The target was a GYD domain-containing protein from Nonomuraea: MNTYRVIIRGQFDGLSDEQRERLLAGVDNCRIAFSEEGSLAYDRALTWFTFRFQTVAEDDTAAQIAALDALGYPFTKQTIGVTDLTEVSSRALRRRG

The starting design was a 66-residue minibinder: QNYTKEQLEAAFLLAKFIAHDFFKTDDEDKRRSYRERTLGILKKVIEQSPELRAPAQRLANLVRSQ

Predicted complex (target, then binder):
């Protein structure tokens, strides 16, 4: 089990009216609230997005699956990046408890 | 590892993305890696999801045919 950061970039595709309304309700911030699990950045045109997600997973494939499950909006993929943060955290000397 | 229904849907989506990369790529090392990854994910979907078994098997067959 390692900690992974997954970054999904793409274009929304096939959003329902309800999904559009939900995303537009958050547009004044240009992001969904940050959490330990992720953030979604997009503009008012609801075209391009960047989804950042952090999770503990068995491997990078499991981390990508978890990120796709958490995103929850239909889209066309541009990129999916995954980084194992376990060694980065160790090297950076964590200041948080 | 047993996935939930929602996780299996996400897994199938990931397999479709990797298969697309496999179909597009001319680099032999990348093609081999993409093929292995997508077929590995699809195997789990076929084993665990009655609902996705047929489309997952169809995609796996298409990947194998290339």
């Amino acid at each position: 089990m390692n900690t992974y950061r997954v970054i999904i970039r793409g274009q929304f595709d096939g959003l329902s009216d309800e999904q559009r309304e939900r995303l537009l309700a958050g547009v004044d911030n240009c992001r969904i609230a940050f959490s330990e699990e992720g953030s979604l950045a997009y503009d008012r045109a609801l075209t391009w997005f960047t989804f950042r997600f952090q999770t503990v997973a068995e491997d990078d494939t499991a981390a990508q699956i978890a990120a796709l499950d958490a995103l929850g909006y239909p889209f066309t993929k541009q990129t999916i990046g995954v980084t194992d943060l376990t060694e980065v955290s160790s090297r950076a000397l964590r200041r948080r408890g | 590892q047993n996935y939930t229904k929602e996780q299996l849907e996400a897994a199938f989506l990931l397999a479709k993305f990797i298969a697309h990369d496999f179909f597009k790529t001319d680099d032999e090392d990348k093609r081999r890696s993409y093929r292995e990854r997508t077929l590995g994910i699809l195997k789990k979907v076929i084993e665990q999801s009655p609902e996705l078994r047929a489309p997952a098997q169809r995609l796996a067959n298409l990947v194998r045919s290339q």

The site ran along a helical face of the target, where hydrophobic Ile65 and Leu68 sat among polar Asp60, Thr61, Gln64 and Asp69, and extended to a loop and strand spanning Phe75 to Ile80. The binder met it mainly with helix 1, helped by helix 2 and its opening loop. All structures and binding outcomes here came from computation, not experiment. Each variant was compared with the parent sequence, meaning the best design at that point.

## Variant 1: F17L+I41M

Following F17L+I41M, the target was predicted to be bound far more weakly than by the parent sequence. The binder's Phe17, in helix 1, had rested against target Phe75, Lys77 and Ile80, while its Ile41, in helix 2, had met target Thr61. Both replacements were still hydrophobic, yet the variant could not be placed reliably on the target, leaving the cause unclear.

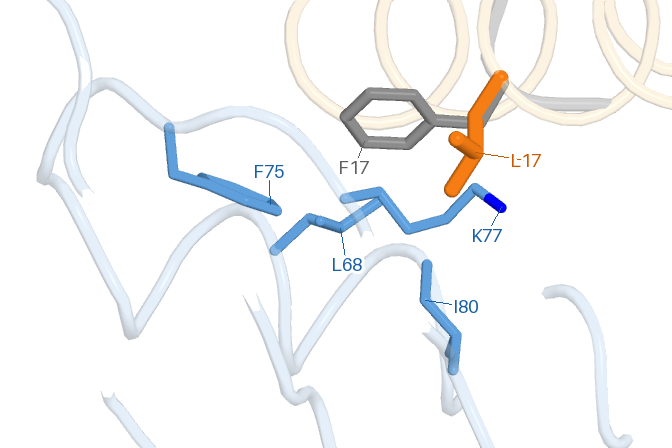
F17L overlaid on the parent pose, with the old side chain gray, the new one orange and target Leu68, Phe75, Lys77 and Ile80 blue. In every panel, a dashed line is a polar contact in that particular model; the text goes by what most predictions agree on, which may be fewer bonds.

## Variant 2: A11W+L14S

For the A11W+L14S variant, predicted binding deteriorated sharply. In helix 1, Ala11 had sat against target Ile65, and Leu14 against target Gln64 and Leu68. No dependable binding arrangement emerged afterward. Tryptophan may have been too large for alanine's space, and serine too small and polar to replace leucine.

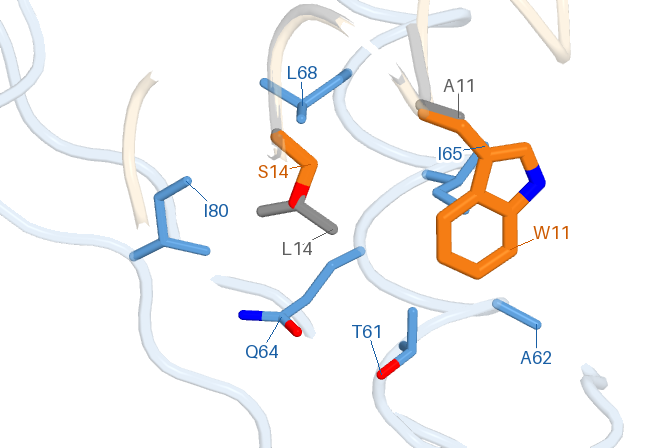
A11W+L14S overlaid on the parent pose, near target Gln64, Ile65 and Leu68.

## Variant 3: Y3M+D21I

The modelled interface after Y3M+D21I was much less stable. Tyr3, in the binder's opening loop, had leaned on target Ile65, and Asp21, in helix 1, had formed a salt bridge with target Lys77. The variant's position was uncertain. Either the missing aromatic ring or the missing charge could have been responsible.

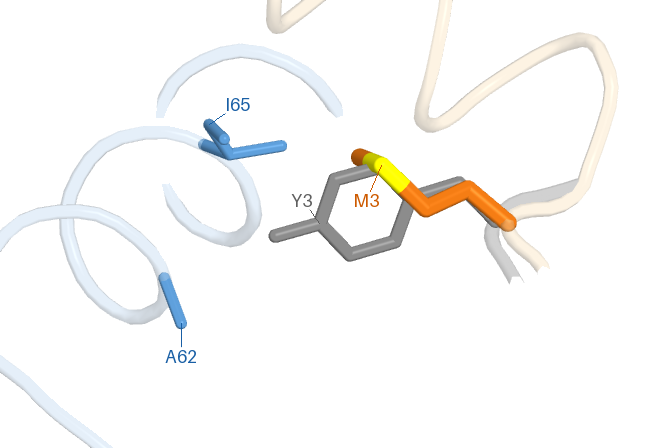
Y3M overlaid on the parent pose, beside target Ala62 and Ile65.

## Variant 4: L13Q+D21E

Following L13Q+D21E, the binder was expected to hold the target far less well. Leu13, in helix 1, had only grazed target Leu68 and Phe75, but glutamine would bring a polar group toward that oily patch. Glutamate kept the charge that had paired with target Lys77, on a longer side chain. Without a trustworthy model of the complex, neither effect could be checked.

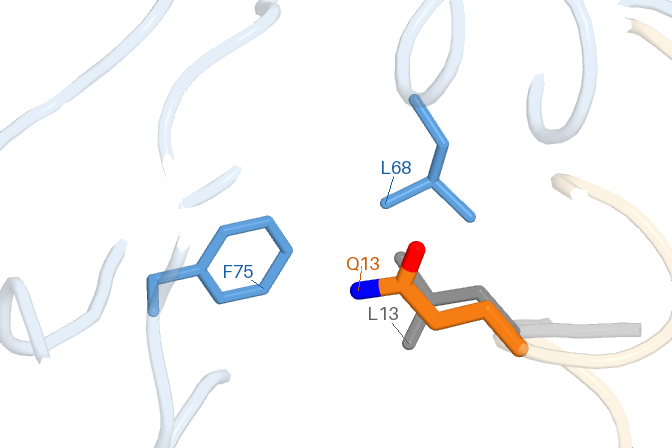
L13Q beside target Leu68 and Phe75.

## Variant 5: Q1S+F17I

For the Q1S+F17I variant, predicted binding improved. The binder's Ile17 settled against target Gln78, replacing phenylalanine's contacts with target Phe75, Lys77 and Ile80. At the binder's tip, Gln1 had brushed target Glu58, whereas Ser1 made no lasting contact. Compact, branched isoleucine may have suited the target loop better, though the edits were not tested apart. Both were carried forward.

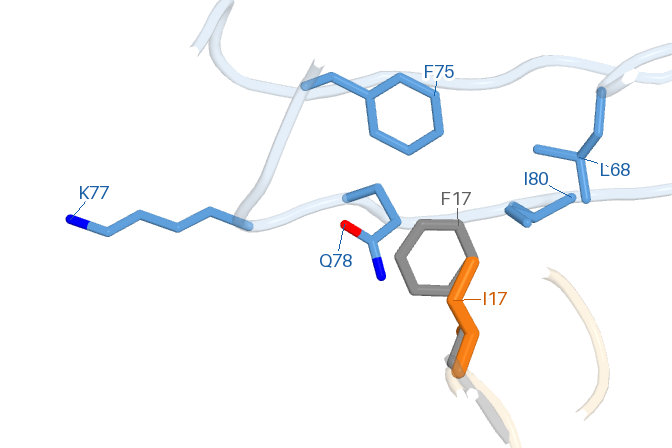
F17I among target Phe75, Lys77, Gln78 and Ile80.

## Variant 6: E6H+I17N

The interface after E6H+I17N was computed to be far less stable. His6, in helix 1, skimmed target Asp69 just as glutamate had. The binder's Asn17 lost isoleucine's contact with target Gln78, and a new contact between binder Gln7 and target Asp69 did not compensate. The loss of nonpolar surface at position 17 seemed the likelier cause.

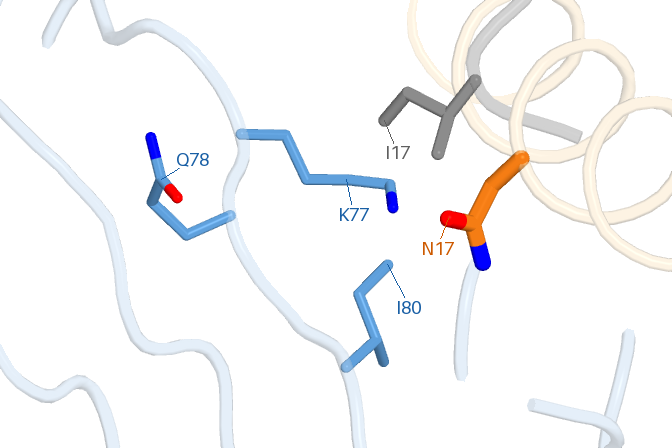
I17N near target Lys77, Gln78 and Ile80.

## Variant 7: A11S+L14F

Following A11S+L14F, the target was predicted to be bound much less tightly than by the parent sequence. No convincing complex formed in the model. Serine added a hydroxyl where alanine had met hydrophobic target Ile65, and phenylalanine put a rigid ring where leucine had fitted target Gln64 and Leu68. Either could have disturbed the close fit between helices.

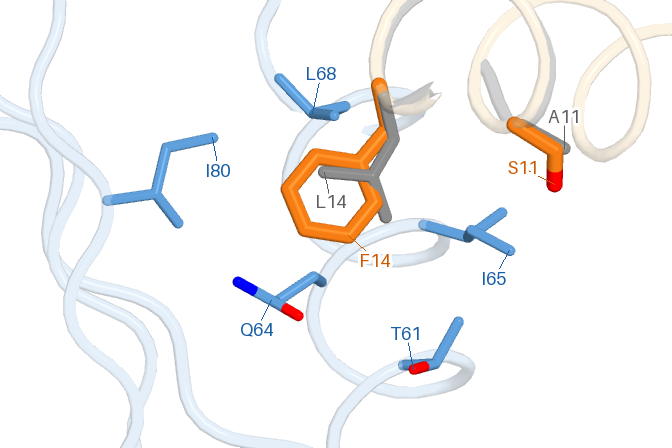
A11S+L14F overlaid on the parent pose, facing target Gln64, Ile65 and Leu68.

## Variant 8: E6S+K24A

For the E6S+K24A variant, modelled binding strengthened. The binder's Glu6 had made only glancing contact with target Asp69, a like charge, whereas Ser6 formed a hydrogen bond to it. Trading repulsion for a small donor plausibly helped. Position 24, in helix 1, had no steady contact as lysine or alanine, although alanine may have stabilized the helix. Both edits joined the parent sequence.

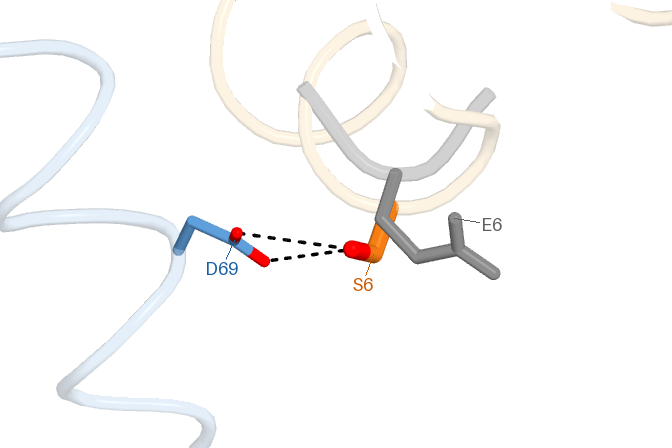
E6S beside target Asp69.

## Variant 9: A11E+L14Y

The predicted interface after A11E+L14Y was far less stable, and the binder had no well-defined position. Glutamate would have placed a charge against target Ile65, where alanine's methyl group had been. Tyrosine may also have crowded the space leucine had filled beside target Gln64 and Leu68.

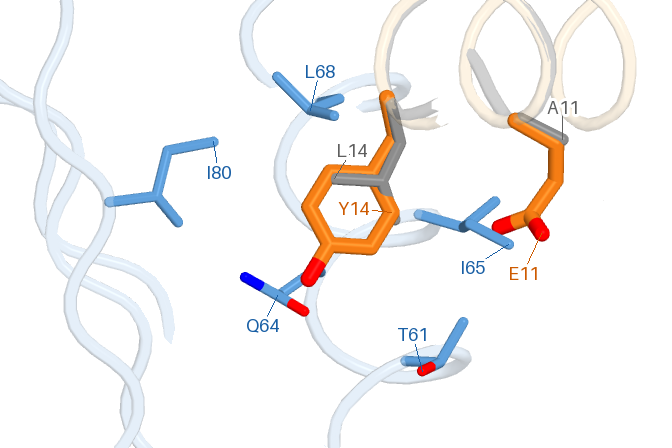
A11E+L14Y overlaid on the parent pose, near target Gln64, Ile65 and Leu68.

## Variant 10: E28L+R37K

Following E28L+R37K, the target was expected to be bound better than by the parent sequence. In helix 2, Arg37 had hydrogen-bonded to target Thr61 and Gln64, while Lys37 instead made a salt bridge with target Asp60. Giving the positive charge an acidic partner probably helped. The binder's position 28 made no steady contact before or after, but an indirect contribution remained possible. Both edits were kept.

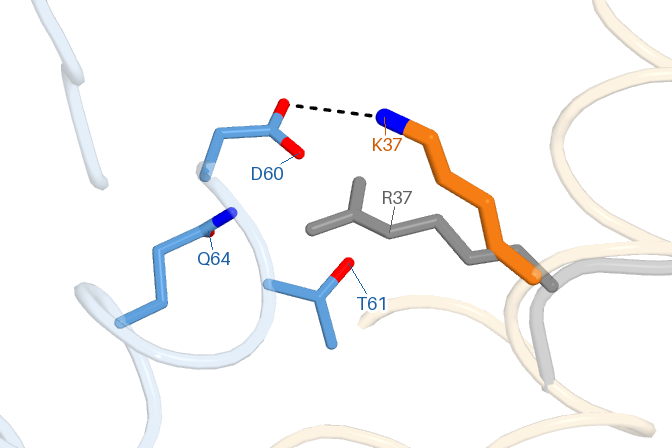
R37K with target Asp60, Thr61 and Gln64.

## Variant 11: A10P+L13F

For the A10P+L13F variant, computed binding fell steeply. Ala10, in helix 1, had nestled among target Ile65, Leu68 and Asp69, and proline lost the Ile65 contact. The binder's Leu13 by now rested on target Phe75, and phenylalanine added target Leu68 and Gln78. Binder Gln7 also reached target Ile65 and Asp69. These gains may have been outweighed by proline's tendency to distort a helix.

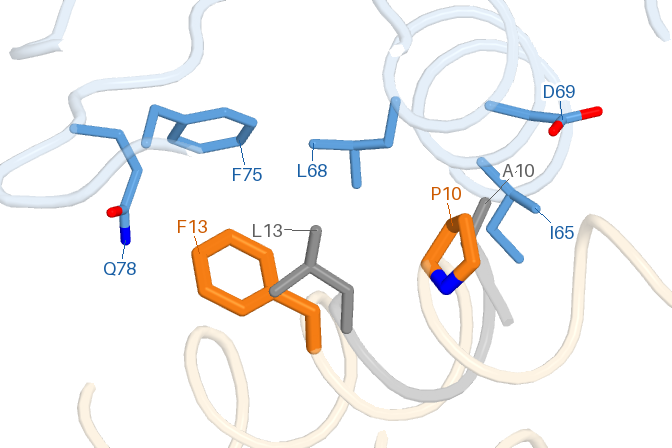
A10P+L13F with target Ile65, Leu68, Asp69, Phe75 and Gln78.

## Variant 12: S6D+K37M

The interface after S6D+K37M was predicted to be much less stable, with no reliable geometry. Aspartate replaced the serine that had bonded to target Asp69 with a potentially repulsive charge. Neutral methionine could not keep lysine's salt bridge to target Asp60. The binder had presumably lost its polar anchors at both ends of the helical face.

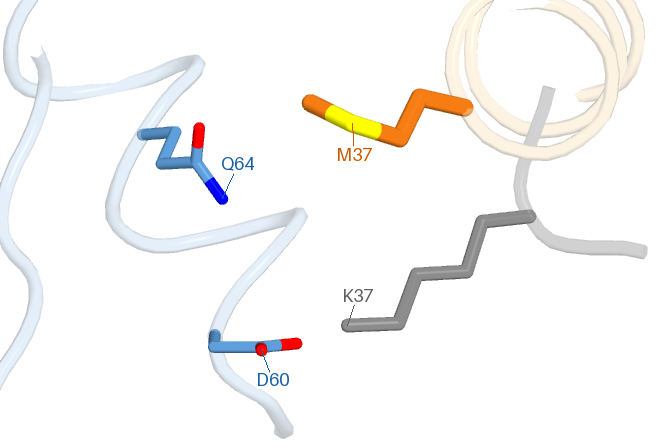
K37M near target Asp60 and Gln64.

## Variant 13: L14H+A54E

Following L14H+A54E, the binder's predicted hold on the target was far weaker, and its placement was unresolved. In the parent sequence, Leu14 now touched target Gln64, Ile65 and Leu68, while Ala54, in helix 3, had no regular target partner. Polar histidine on that largely hydrophobic patch was the more obvious suspect, though glutamate might have affected the binder's fold.

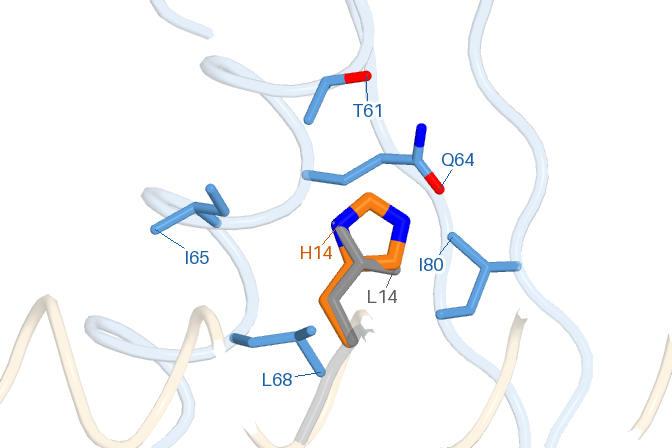
L14H overlaid on the parent pose, facing target Gln64, Ile65 and Leu68.

## Variant 14: Y3L+K37Y

For the Y3L+K37Y variant, expected binding deteriorated greatly. The binder's Leu3 did not maintain tyrosine's contact with target Ile65. Its Tyr37 lay against target Thr61 and hydrogen-bonded to it, but the salt bridge to target Asp60 was gone. The new neutral contacts apparently could not repay the combined losses.

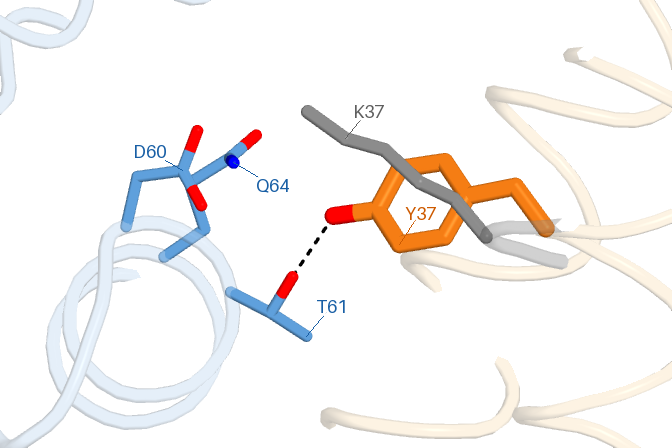
K37Y with target Asp60, Thr61 and Gln64.

## Variant 15: A10V+A11S

The computed interface after A10V+A11S was far less stable, and no clear docking arrangement survived. Both binder alanines had touched target Ile65, with Ala10 also meeting target Leu68 and Asp69. Valine added bulk, serine added polarity, and both favor helices less than alanine does. This stretch seemed to leave little room for even modest changes.

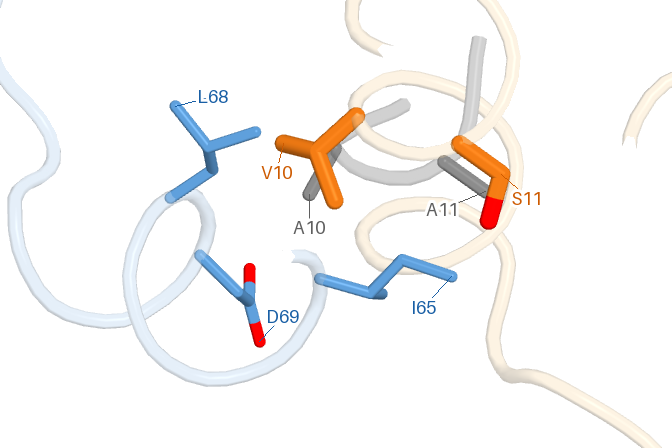
A10V+A11S beside target Ile65, Leu68 and Asp69.

## Variant 16: L14Y+I17S

Following L14Y+I17S, the target was predicted to be bound far worse than by the parent sequence. The binder's Tyr14 kept target Gln64 and Leu68 but exchanged Ile65 for Ile80, and its Ser17 replaced packing against target Gln78 with a hydrogen bond.

Elsewhere, binder Tyr3, Gln7 and Lys37 gained contacts with target Ala62, Asp69 and Thr61, respectively. However, binder Ala10 lost target Ile65, and binder Leu13 lost target Phe75. This suggested that helix 1 had shifted at the expense of its hydrophobic fit.

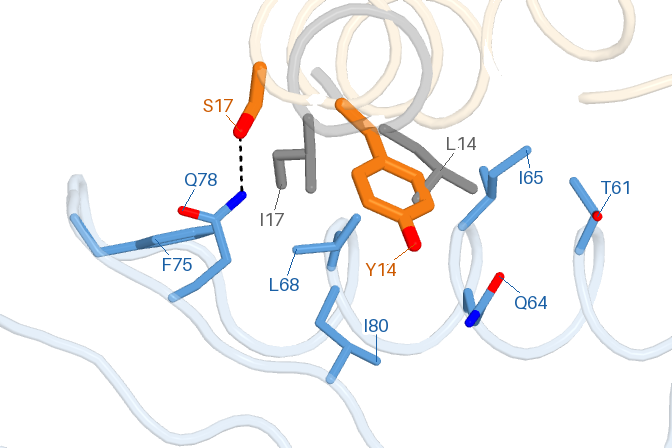
L14Y+I17S with target Gln64, Ile65, Leu68, Gln78 and Ile80.

## Variant 17: L14F+L28P

For the L14F+L28P variant, predicted binding declined. The binder's Phe14 retained leucine's partners and added target Thr61 and Ile80, and its Lys37 also met Thr61. Binder Pro28, like leucine before it, made no lasting target contact. The contacts did not explain the decline. Proline may have unsettled helix 2, or the larger ring may have fitted with some strain.

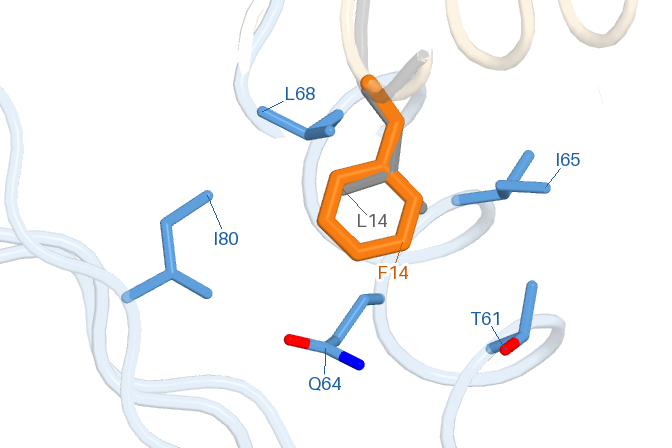
L14F among target Thr61, Gln64, Ile65, Leu68 and Ile80.

## What the target wanted from a binder

The best design was variant 10, carrying Q1S+E6S+F17I+K24A+E28L+R37K. It was predicted to bind far better than the starting design, through a confidently modelled interface.

Its sequence was: SNYTKSQLEAAFLLAKIIAHDFFATDDLDKRRSYREKTLGILKKVIEQSPELRAPAQRLANLVRSQ

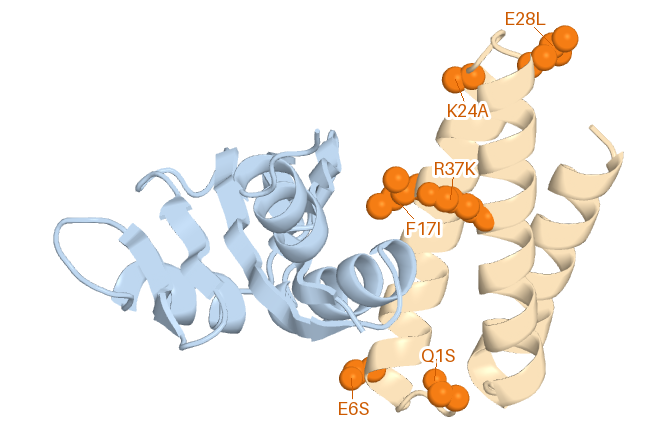
The final complex, with the target pale blue, the binder pale orange and side chains that differ from the start as orange spheres.

The predictions favored a close hydrophobic fit around target Ile65 and Leu68, supplied by small alanines at binder positions 10 and 11 and leucine at 14. Around this center, binder Tyr3 covered target Ile65, while the aliphatic binder residues Leu13, Ile17 and Ile41 met target Phe75, Gln78 and Thr61, respectively. They also favored a partner for each flanking target acid: a small hydrogen-bond donor, Ser6, for Asp69, and a positive charge, Lys37, for Asp60.

Because edits came in pairs, the lessons for single positions remained inferences. The predictions argued against extra bulk or polarity at binder positions 10 and 11, aromatic or polar residues at 14, polar residues at 17, an acid at 6, and proline in the helices. Variants that gave up Tyr3 or the charge at 37 also fared poorly. Adding contacts was not enough, and the favored design paired a snug nonpolar center with complementary polar groups at its edges.